# Mutating a nanobody against a Bacillaceae DUF2524 protein

The target is a DUF2524 family protein from Bacillaceae.

Target sequence: MNTNSIAHTLNRVQETIDFALNELMEVKIVRENDPTDYALAQKQLDDLTIELETLIEDSPIEERASLIEAQEKIREVQETMVRGI

Starting nanobody, numbered sequentially along the chain: QVQLQESGGGLVQAGGSLRLSCAASGTIDDIVITGWYRQAPGKERELVAGIIYSGNTGYADSVKSRFTISRDNAKNTVYLQMNSLKPEDTAVYYCAAWLLRNLSTPYWGQGTQVTVSS

Here is the predicted structure of the unmutated complex.
């Protein structure tokens, strides 16, 4: 596992969290959302959860902290999206 | 613990402008959404505008094109620029902030009065 792969995945996690937070904001703030985009954000977070589990398993212990932090952020967003806001 | 302090409210003539400020202090690193709500006498609190930490913004239809939300990260402050003000914009304006670790319950400021005279 190389550092460039970890950095790329962490960038994708951040972009996906931004997308999901925007969909949450549309529901809570604008009270308007595209249900297709909300579902897409949920799907992308699910896919990243699986990818992060694999990446953590394949990474040296000293490189895992940022990946574990990303997992925790994703779980909080996923939980909020399921709860129905 | 997060504390929010609104400022910038006041009395203004219709057609005028005001800029509201929401200064955040405390354990602010986890704030991911900041929003402005308003409450007019006898009405329910309603959403005006919001901004996420990446910079994306959203607005209620009633204020689109007239109000602009923005953020100054160096000052930990979110602004609401209100242009072309109307008497129906008269309300107490409240700042709210959502933390990533608890998106279900925002922190609220105490509010700032905006009064728009005809």
């Amino acid at each position: 596992m190389n550092t460039n792969s970890i950095a790329h995945t962490l960038n994708r996690v951040q972009e996906t969290i931004d997308f999901a937070l925007n969909e949450l904001m549309e529901v809570k703030i604008v009270r308007e959302n595209d249900p297709t985009d909300y579902a897409l954000a949920q799907k992308q977070l699910d896919d990243l959860t699986i990818e992060l589990e694999t990446l953590i398993e394949d990474s040296p212990i000293e490189e895992r902290a940022s990946l574990i932090e990303a997992q925790e952020k994703i779980r909080e967003v996923q939980e909020t999206m399921v709860r129905g806001i | 613990q997060v504390q929010l302090q609104e400022s910038g409210g006041g009395l203004v003539q219709a057609g005028g402008s005001l800029r509201l400020s929401c200064a955040a202090s405390g354990t602010i690193d986890d704030i991911v959404i900041t929003g402005w709500y308003r409450q007019a006498p006898g009405k329910e609190r309603e959403l005006v505008a919001g901004i996420i930490y990446s910079g994306n913004t959203g607005y209620a239809d009633s204020v689109k094109s007239r109000f602009t939300i923005s953020r100054d990260n160096a000052k930990n402050t979110v602004y609401l620029q209100m242009n072309s003000l109307k008497p129906e914009d008269t309300a107490v304006y409240y700042c709210a902030a959502w933390l990533l670790r608890n998106l279900s319950t925002p922190y609220w400021g105490q509010g700032t009065q905006v009064t728009v005279s005809s």

Every structure and outcome here is predicted by computation, and none has been checked by experiment.

## CDR2 and CDR3 along the target's helices

The first candidate puts aspartate in place of Gly50, methionine in place of Asn56 and leucine in place of Tyr59, all in the binder's CDR2. The original residues graze the target: Gly50 at Met25 and Ile29, Asn56 at Asn22 and Met25, and Tyr59 at Val30. It ranks far worse than the starting design, which remains the baseline. No reliable complex emerges. A charge beside the target's nonpolar Met25 and Ile29 may be costly, but no mutation is isolated.

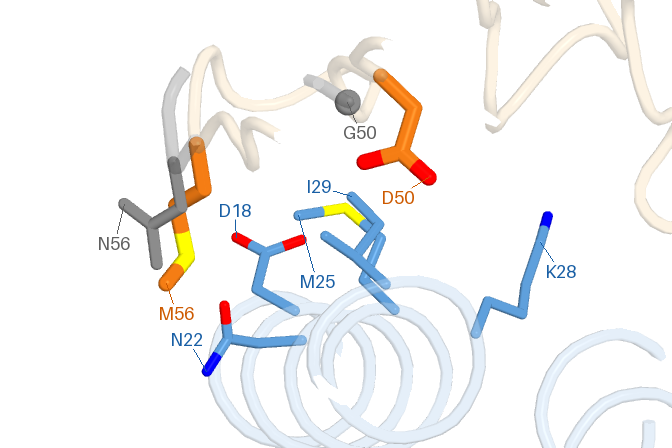
Aspartate at binder position 50 and methionine at 56 near target Asn22, Met25 and Ile29, with old side chains gray, new ones orange and target residues blue. The close-ups each come from a single predicted structure, whose polar contacts are dashed; the text goes by what most predictions agree on, which may be fewer bonds.

Next come threonine in place of Ile51, histidine in place of Tyr53 and histidine in place of CDR3's Arg101. Tyr53 hydrogen-bonds to target Asp18 and rests against it and Leu21; Ile51 and Arg101 skim target Met25 and Glu76, respectively. The ranking is about unchanged, and the baseline stays. His53 has no stable contact, while binder Asn56 now meets target Asn22 with a hydrogen bond, possibly offsetting the loss.

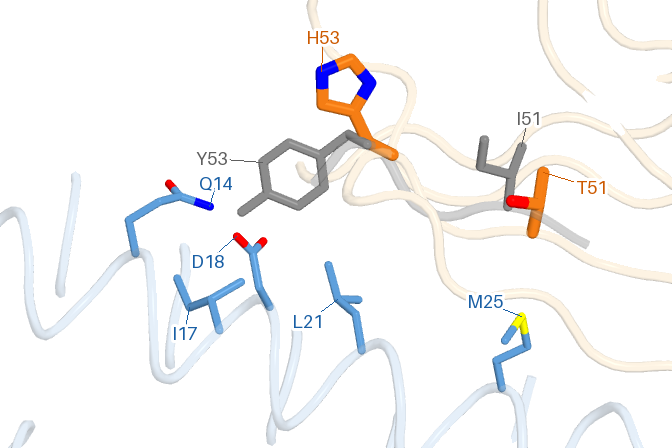
Histidine at binder position 53 and threonine at 51, with target Asp18, Leu21 and Met25.

Methionine in place of Ile52 accompanies asparagine in place of Tyr59 and glutamine in place of Leu103. Ile52 nestles among target Leu21, Asn22 and Met25, Tyr59 brushes target Val30, and Leu103 in CDR3 leans on target Thr80. This candidate comes out far behind in the prediction. Its placement is uncertain; disturbing nonpolar contacts in both loops could be responsible.

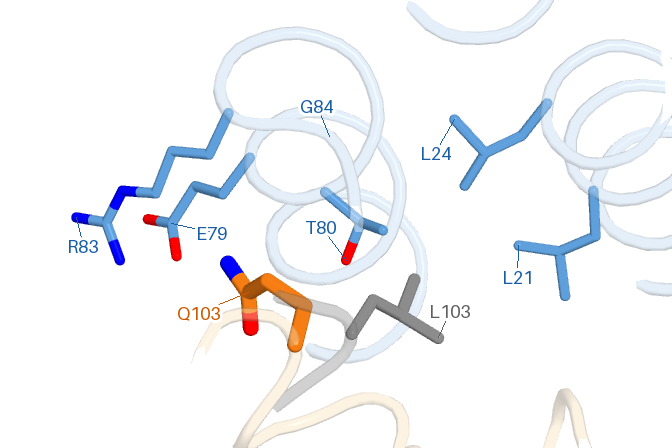
Glutamine at binder position 103, with target Leu21, Thr80 and Arg83.

Within CDR3, a candidate carries lysine in place of Trp98, leucine in place of Arg101 and glycine in place of Ser104. Trp98 and Arg101 lightly touch target Lys28 and Glu76, respectively, and Ser104 sits against target Arg83. It underperforms in silico. With no dependable arrangement to inspect, repulsion between the new lysine and target Lys28 is only a possibility.

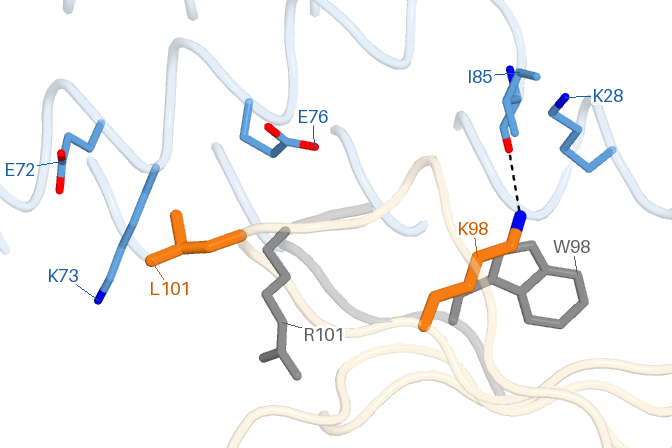
Leucine at binder position 101 and lysine at 98, with target Lys28, Lys73 and Glu76.

## Around target Asp18, Lys73 and Thr80

The next mutations are serine in place of Asp29, aspartate in place of Tyr53 and threonine in place of Ser54. Binder Asp29, in CDR1, has no lasting contact, whereas Tyr53 and Ser54 both meet target Asp18. The candidate ranks about level and is not kept. Thr54 preserves its contact, Asp53 brings a like charge near target Asp18, and binder Ile52 loses target Leu21. The contacts do not explain why this costs so little.

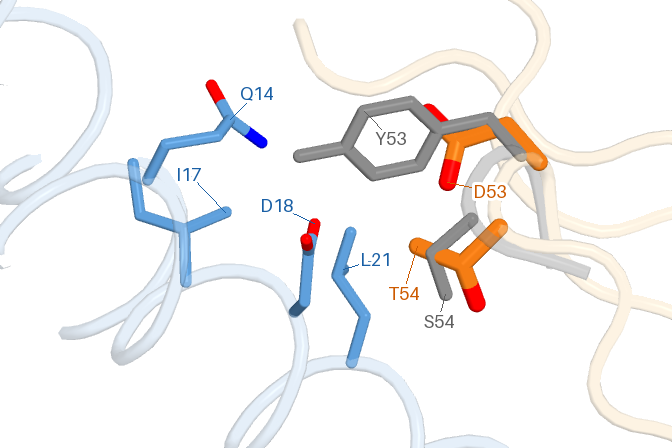
Aspartate at binder position 53 and threonine at 54, with target Gln14, Asp18 and Leu21.

Asparagine in place of Leu100 and tyrosine in place of Leu103 alter the CDR3 leucines that lie against target Lys73 and Thr80, respectively. The pair ranks worse, and the binder cannot be placed with confidence. Asparagine may suit the hydrocarbon stem of lysine less well than leucine does, or tyrosine may be too bulky.

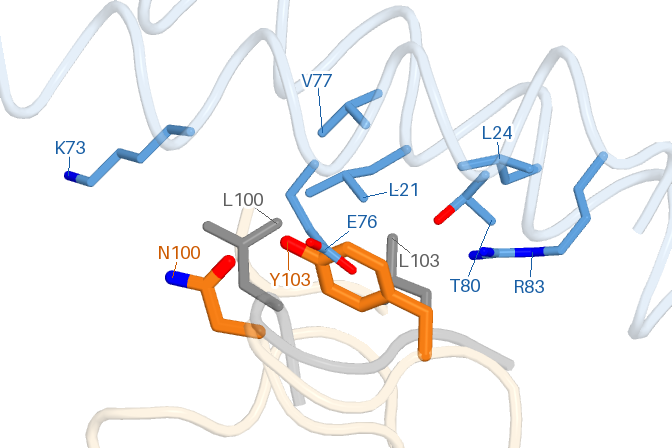
Tyrosine at binder position 103 and asparagine at 100, overlaid on the baseline's pose near target Lys73 and Thr80.

Another candidate has serine in place of CDR1's Val32, which rests on target Leu21, and glutamine in place of Ile51, which skims target Met25. It roughly ties with the baseline, which is retained. Both new residues make only faint contact, and binder Tyr53 loses its hydrogen bond to target Asp18 and its packing against Leu21. Those interactions therefore seem dispensable.

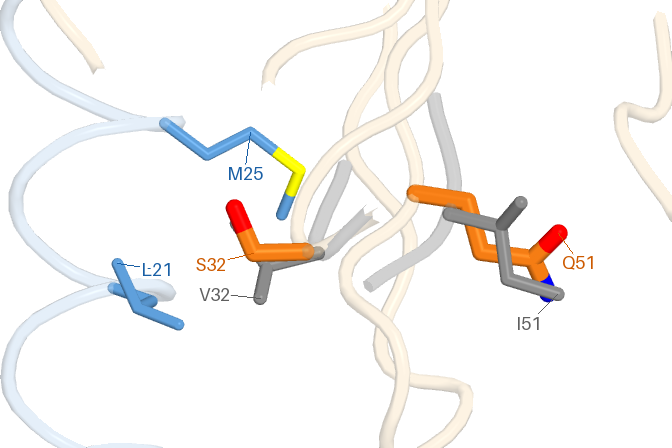
Serine at binder position 32 and glutamine at 51, with target Leu21 and Met25.

Asparagine in place of Tyr53 comes with serine in place of Asn56 and aspartate in place of Leu100. On the target, the tyrosine engages Asp18 and Leu21, the old asparagine grazes Asn22 and Met25, and the leucine meets Lys73. The prediction puts this candidate behind, with no trustworthy geometry. Aspartate could in principle pair with target Lys73, but nonpolar contact may matter more there.

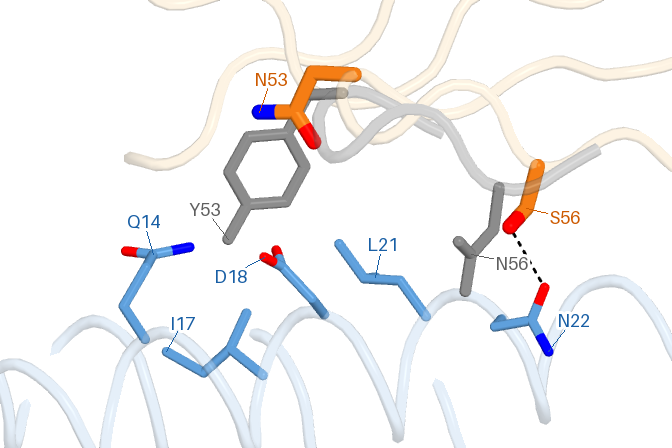
Asparagine at binder position 53 and serine at 56, with target Asp18, Leu21 and Asn22.

Proline in place of Ser54 and glutamine in place of Leu103 change residues touching target Asp18 and Thr80, respectively. The combination ranks far worse, and its contacts are unresolved. Both candidates containing Gln103 have fallen sharply, which casts suspicion on it, although proline could also distort CDR2.

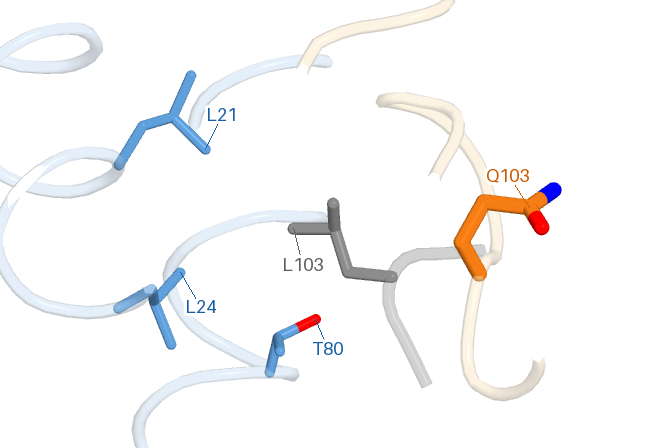
Glutamine at binder position 103, overlaid on the baseline's pose beside target Leu21, Leu24 and Thr80.

The following candidate has threonine in place of Ile51, histidine in place of Asn102 and aspartate in place of Leu103. Ile51 and Asn102 brush target Met25 and Glu76, respectively, while Leu103 leans on target Thr80. Its standing is essentially unchanged, so the baseline holds. Asp103 only grazes target Arg83, but His102 hydrogen-bonds to target Glu79 and makes a backbone hydrogen bond with Arg83. Binder Ile33 also gains target Leu24. These additions may compensate for the missing leucine.

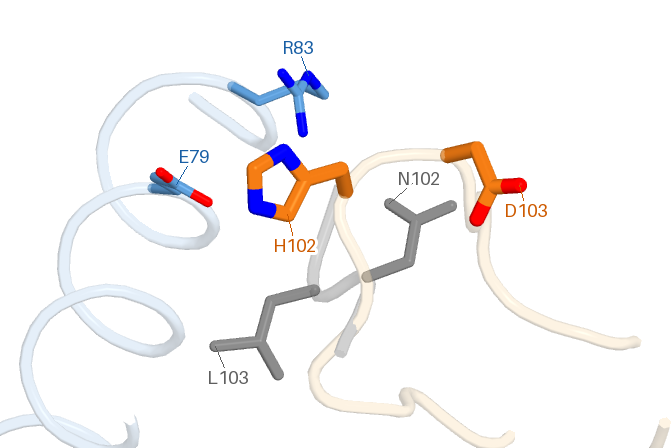
Aspartate at binder position 103 and histidine at 102 near target Glu79 and Arg83, with the old binder overlaid on the new pose.

## Target Met25 and the surrounding surface

Serine in place of Ile33 is paired with glutamate in place of Ile52. Ile33, in CDR1, lightly touches target Leu21, Met25 and Ile29; Ile52 fits against target Leu21, Asn22 and Met25. The candidate underperforms badly in silico and yields no convincing complex. A polar side chain and a charged one are probably poor partners for this largely hydrophobic patch.

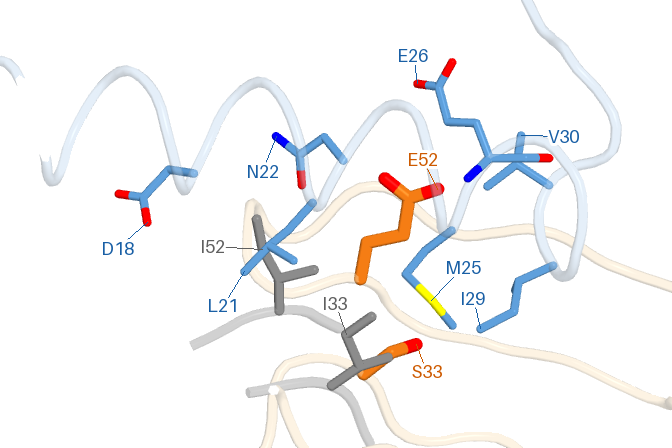
Glutamate at binder position 52 and serine at 33, with target Leu21, Asn22, Met25 and Ile29.

At the same patch comes threonine in place of Ile52, along with proline in place of Thr57, which skims target Met25. This ranks about the same and is not carried forward. Thr52 still contacts target Leu21, Asn22 and Met25, and Pro57 remains marginal. Threonine branches like isoleucine and may preserve enough of its shape.

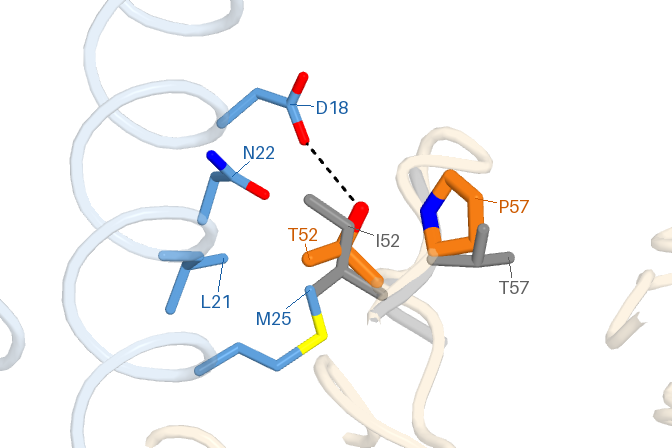
Threonine at binder position 52 and proline at 57, with target Leu21, Asn22 and Met25.

Charges enter with aspartate in place of Asn56, aspartate in place of Tyr59 and lysine in place of Leu100. The CDR2 residues graze target Asn22, Met25 and Val30, and Leu100 lies against target Lys73. The candidate comes out behind in the prediction, without a reliable placement. Lysine may repel target Lys73, though loss of the leucine is common to every setback involving position 100.

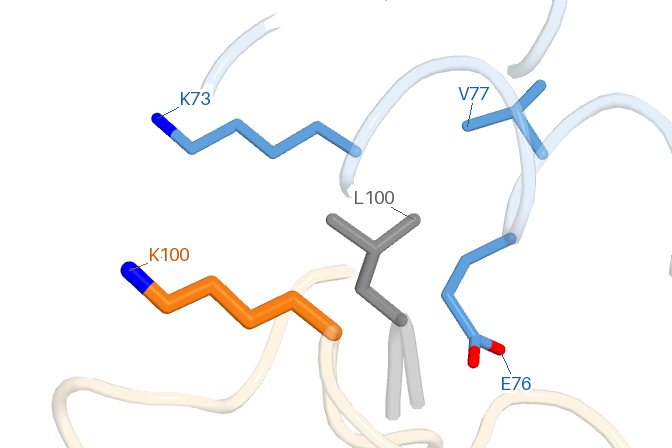
Lysine at binder position 100, with target Lys73, Glu76 and Val77.

Arginine in place of Tyr53 joins lysine in place of Trp98. The tyrosine contacts target Asp18 and Leu21, and the tryptophan just reaches target Lys28. This pair ranks worse. Its geometry is too uncertain to show any salt bridge to target Asp18. Since position 53 has tolerated other mutations, Lys98 is the likelier cause.

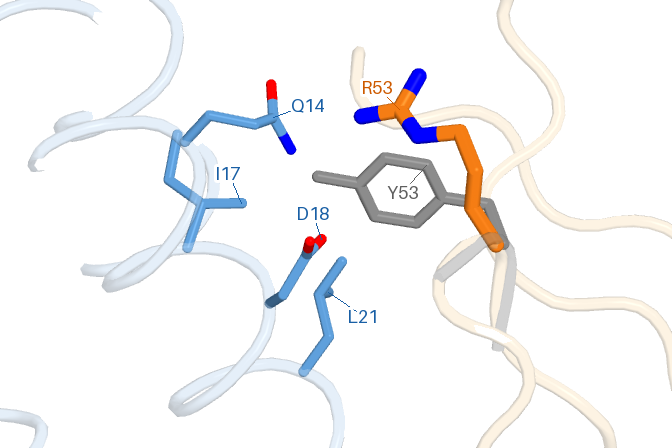
Arginine at binder position 53, with target Gln14, Asp18 and Leu21.

Next are leucine in place of Ile52, serine in place of Gly58 and leucine in place of Arg101. Ile52 sits against target Leu21, Asn22 and Met25; Gly58 skims target Met25, Ile29 and Val30; Arg101 brushes target Glu76. The candidate ranks far better and becomes the baseline. Leu52 keeps the same partners, Ser58 hydrogen-bonds to target Glu26, and Leu101 settles against target Lys73. Binder Leu103 gains target Glu76, while Tyr53 loses target Leu21. A closer fit in both loops is plausible, but no single mutation can take the credit.

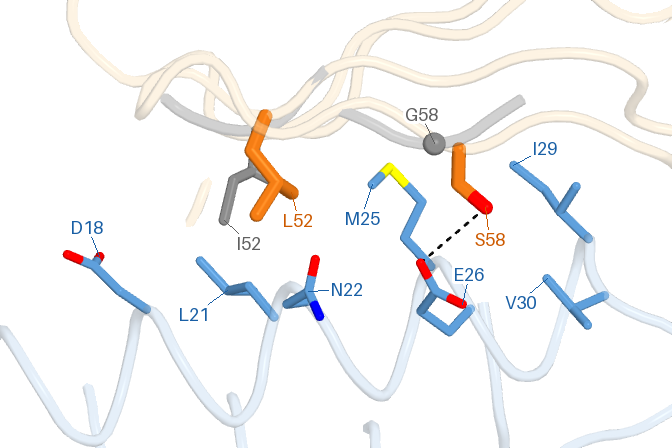
Leucine at binder position 52 and serine at 58, with target Leu21, Met25, Glu26 and Ile29.

On this baseline, a candidate puts threonine in place of Ser54, now without steady target contact, and asparagine in place of Tyr59, which grazes target Ile29 and Val30. It outperforms the baseline in silico, and both mutations are kept. Thr54 rests against target Asp18, Asn59 retains the light contacts, and binder Ile33 now presses on target Met25. Threonine's extra methyl group may improve the fit, although Asn59 could contribute too.

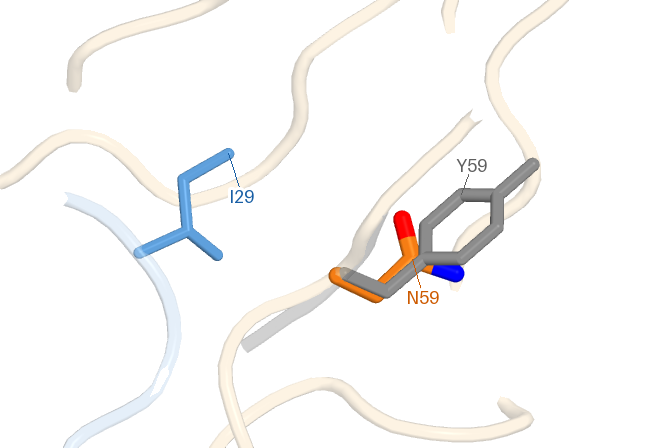
Asparagine at binder position 59, with target Ile29.

Phenylalanine in place of Ile33 and phenylalanine in place of Leu52 enlarge residues that both contact target Met25, with Leu52 also meeting target Leu21 and Asn22. The prediction leaves this candidate far behind the updated baseline. The binder shifts: Phe33 contacts target Met25, Ile29 and Val30, and Phe52 trades target Leu21 for Glu26. Binder Tyr53 gains target Leu21 and Trp98 moves from target Ile85 to Ile29, while Leu47 and Leu101 lose target Lys28 and Lys73, respectively. The rings probably crowd the patch and displace contacts elsewhere.

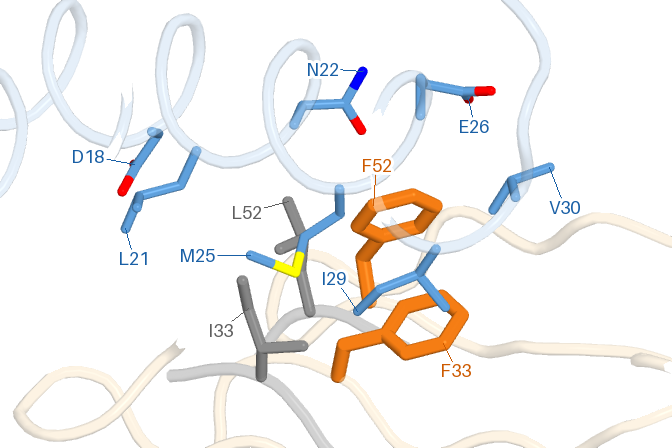
Phenylalanines at binder positions 52 and 33, with target Leu21, Met25, Glu26 and Ile29.

## The interface as a whole

The best design carries leucine in place of Ile52, threonine in place of Ser54, serine in place of Gly58, asparagine in place of Tyr59 and leucine in place of Arg101. It ranks far better than the start, and its interface is predicted with confidence.

Final sequence: QVQLQESGGGLVQAGGSLRLSCAASGTIDDIVITGWYRQAPGKERELVAGILYTGNTSNADSVKSRFTISRDNAKNTVYLQMNSLKPEDTAVYYCAAWLLLNLSTPYWGQGTQVTVSS

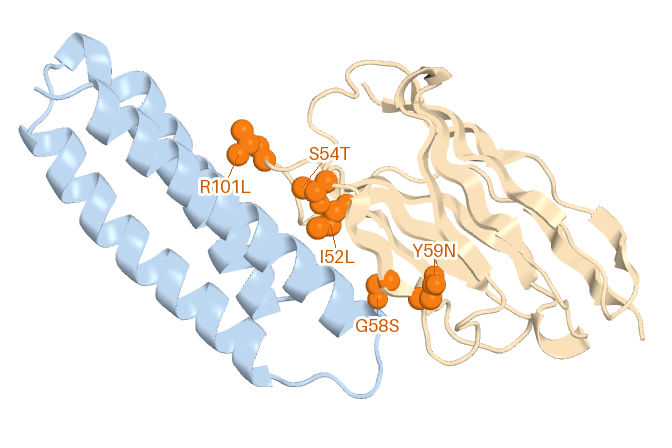
The final complex, with the target pale blue, the binder pale orange and side chains that differ from the start as orange spheres.

The predictions favor moderately sized aliphatic side chains over target Leu21, Met25 and Ile29, supplied by binder Val32, Ile33, Leu52 and framework Leu47. Small polar residues suit nearby positions 54, 58 and 59. In the final model, Ser58 lies against target Ile29, and its earlier hydrogen bond is not seen. Binder Tyr53 hydrogen-bonds to target Gln14 and Asp18, though it appears replaceable in the starting design.

In CDR3, the predictions favor leucines: Leu100 and Leu101 against target Lys73, and Leu103 spanning target Leu21, Glu76, Val77 and Thr80, with a backbone hydrogen bond to Glu76. Binder Trp98 adds contact with target Ile85.

The models disfavor candidates with paired aromatic rings at binder positions 33 and 52, acidic residues at 50 or 52, lysine at 98, polar or charged residues at 100, and glutamine or tyrosine at 103. Each warning is an inference from combined mutations. Overall, the predictions favor hydrophobic contact that fits without crowding, edged by small polar side chains.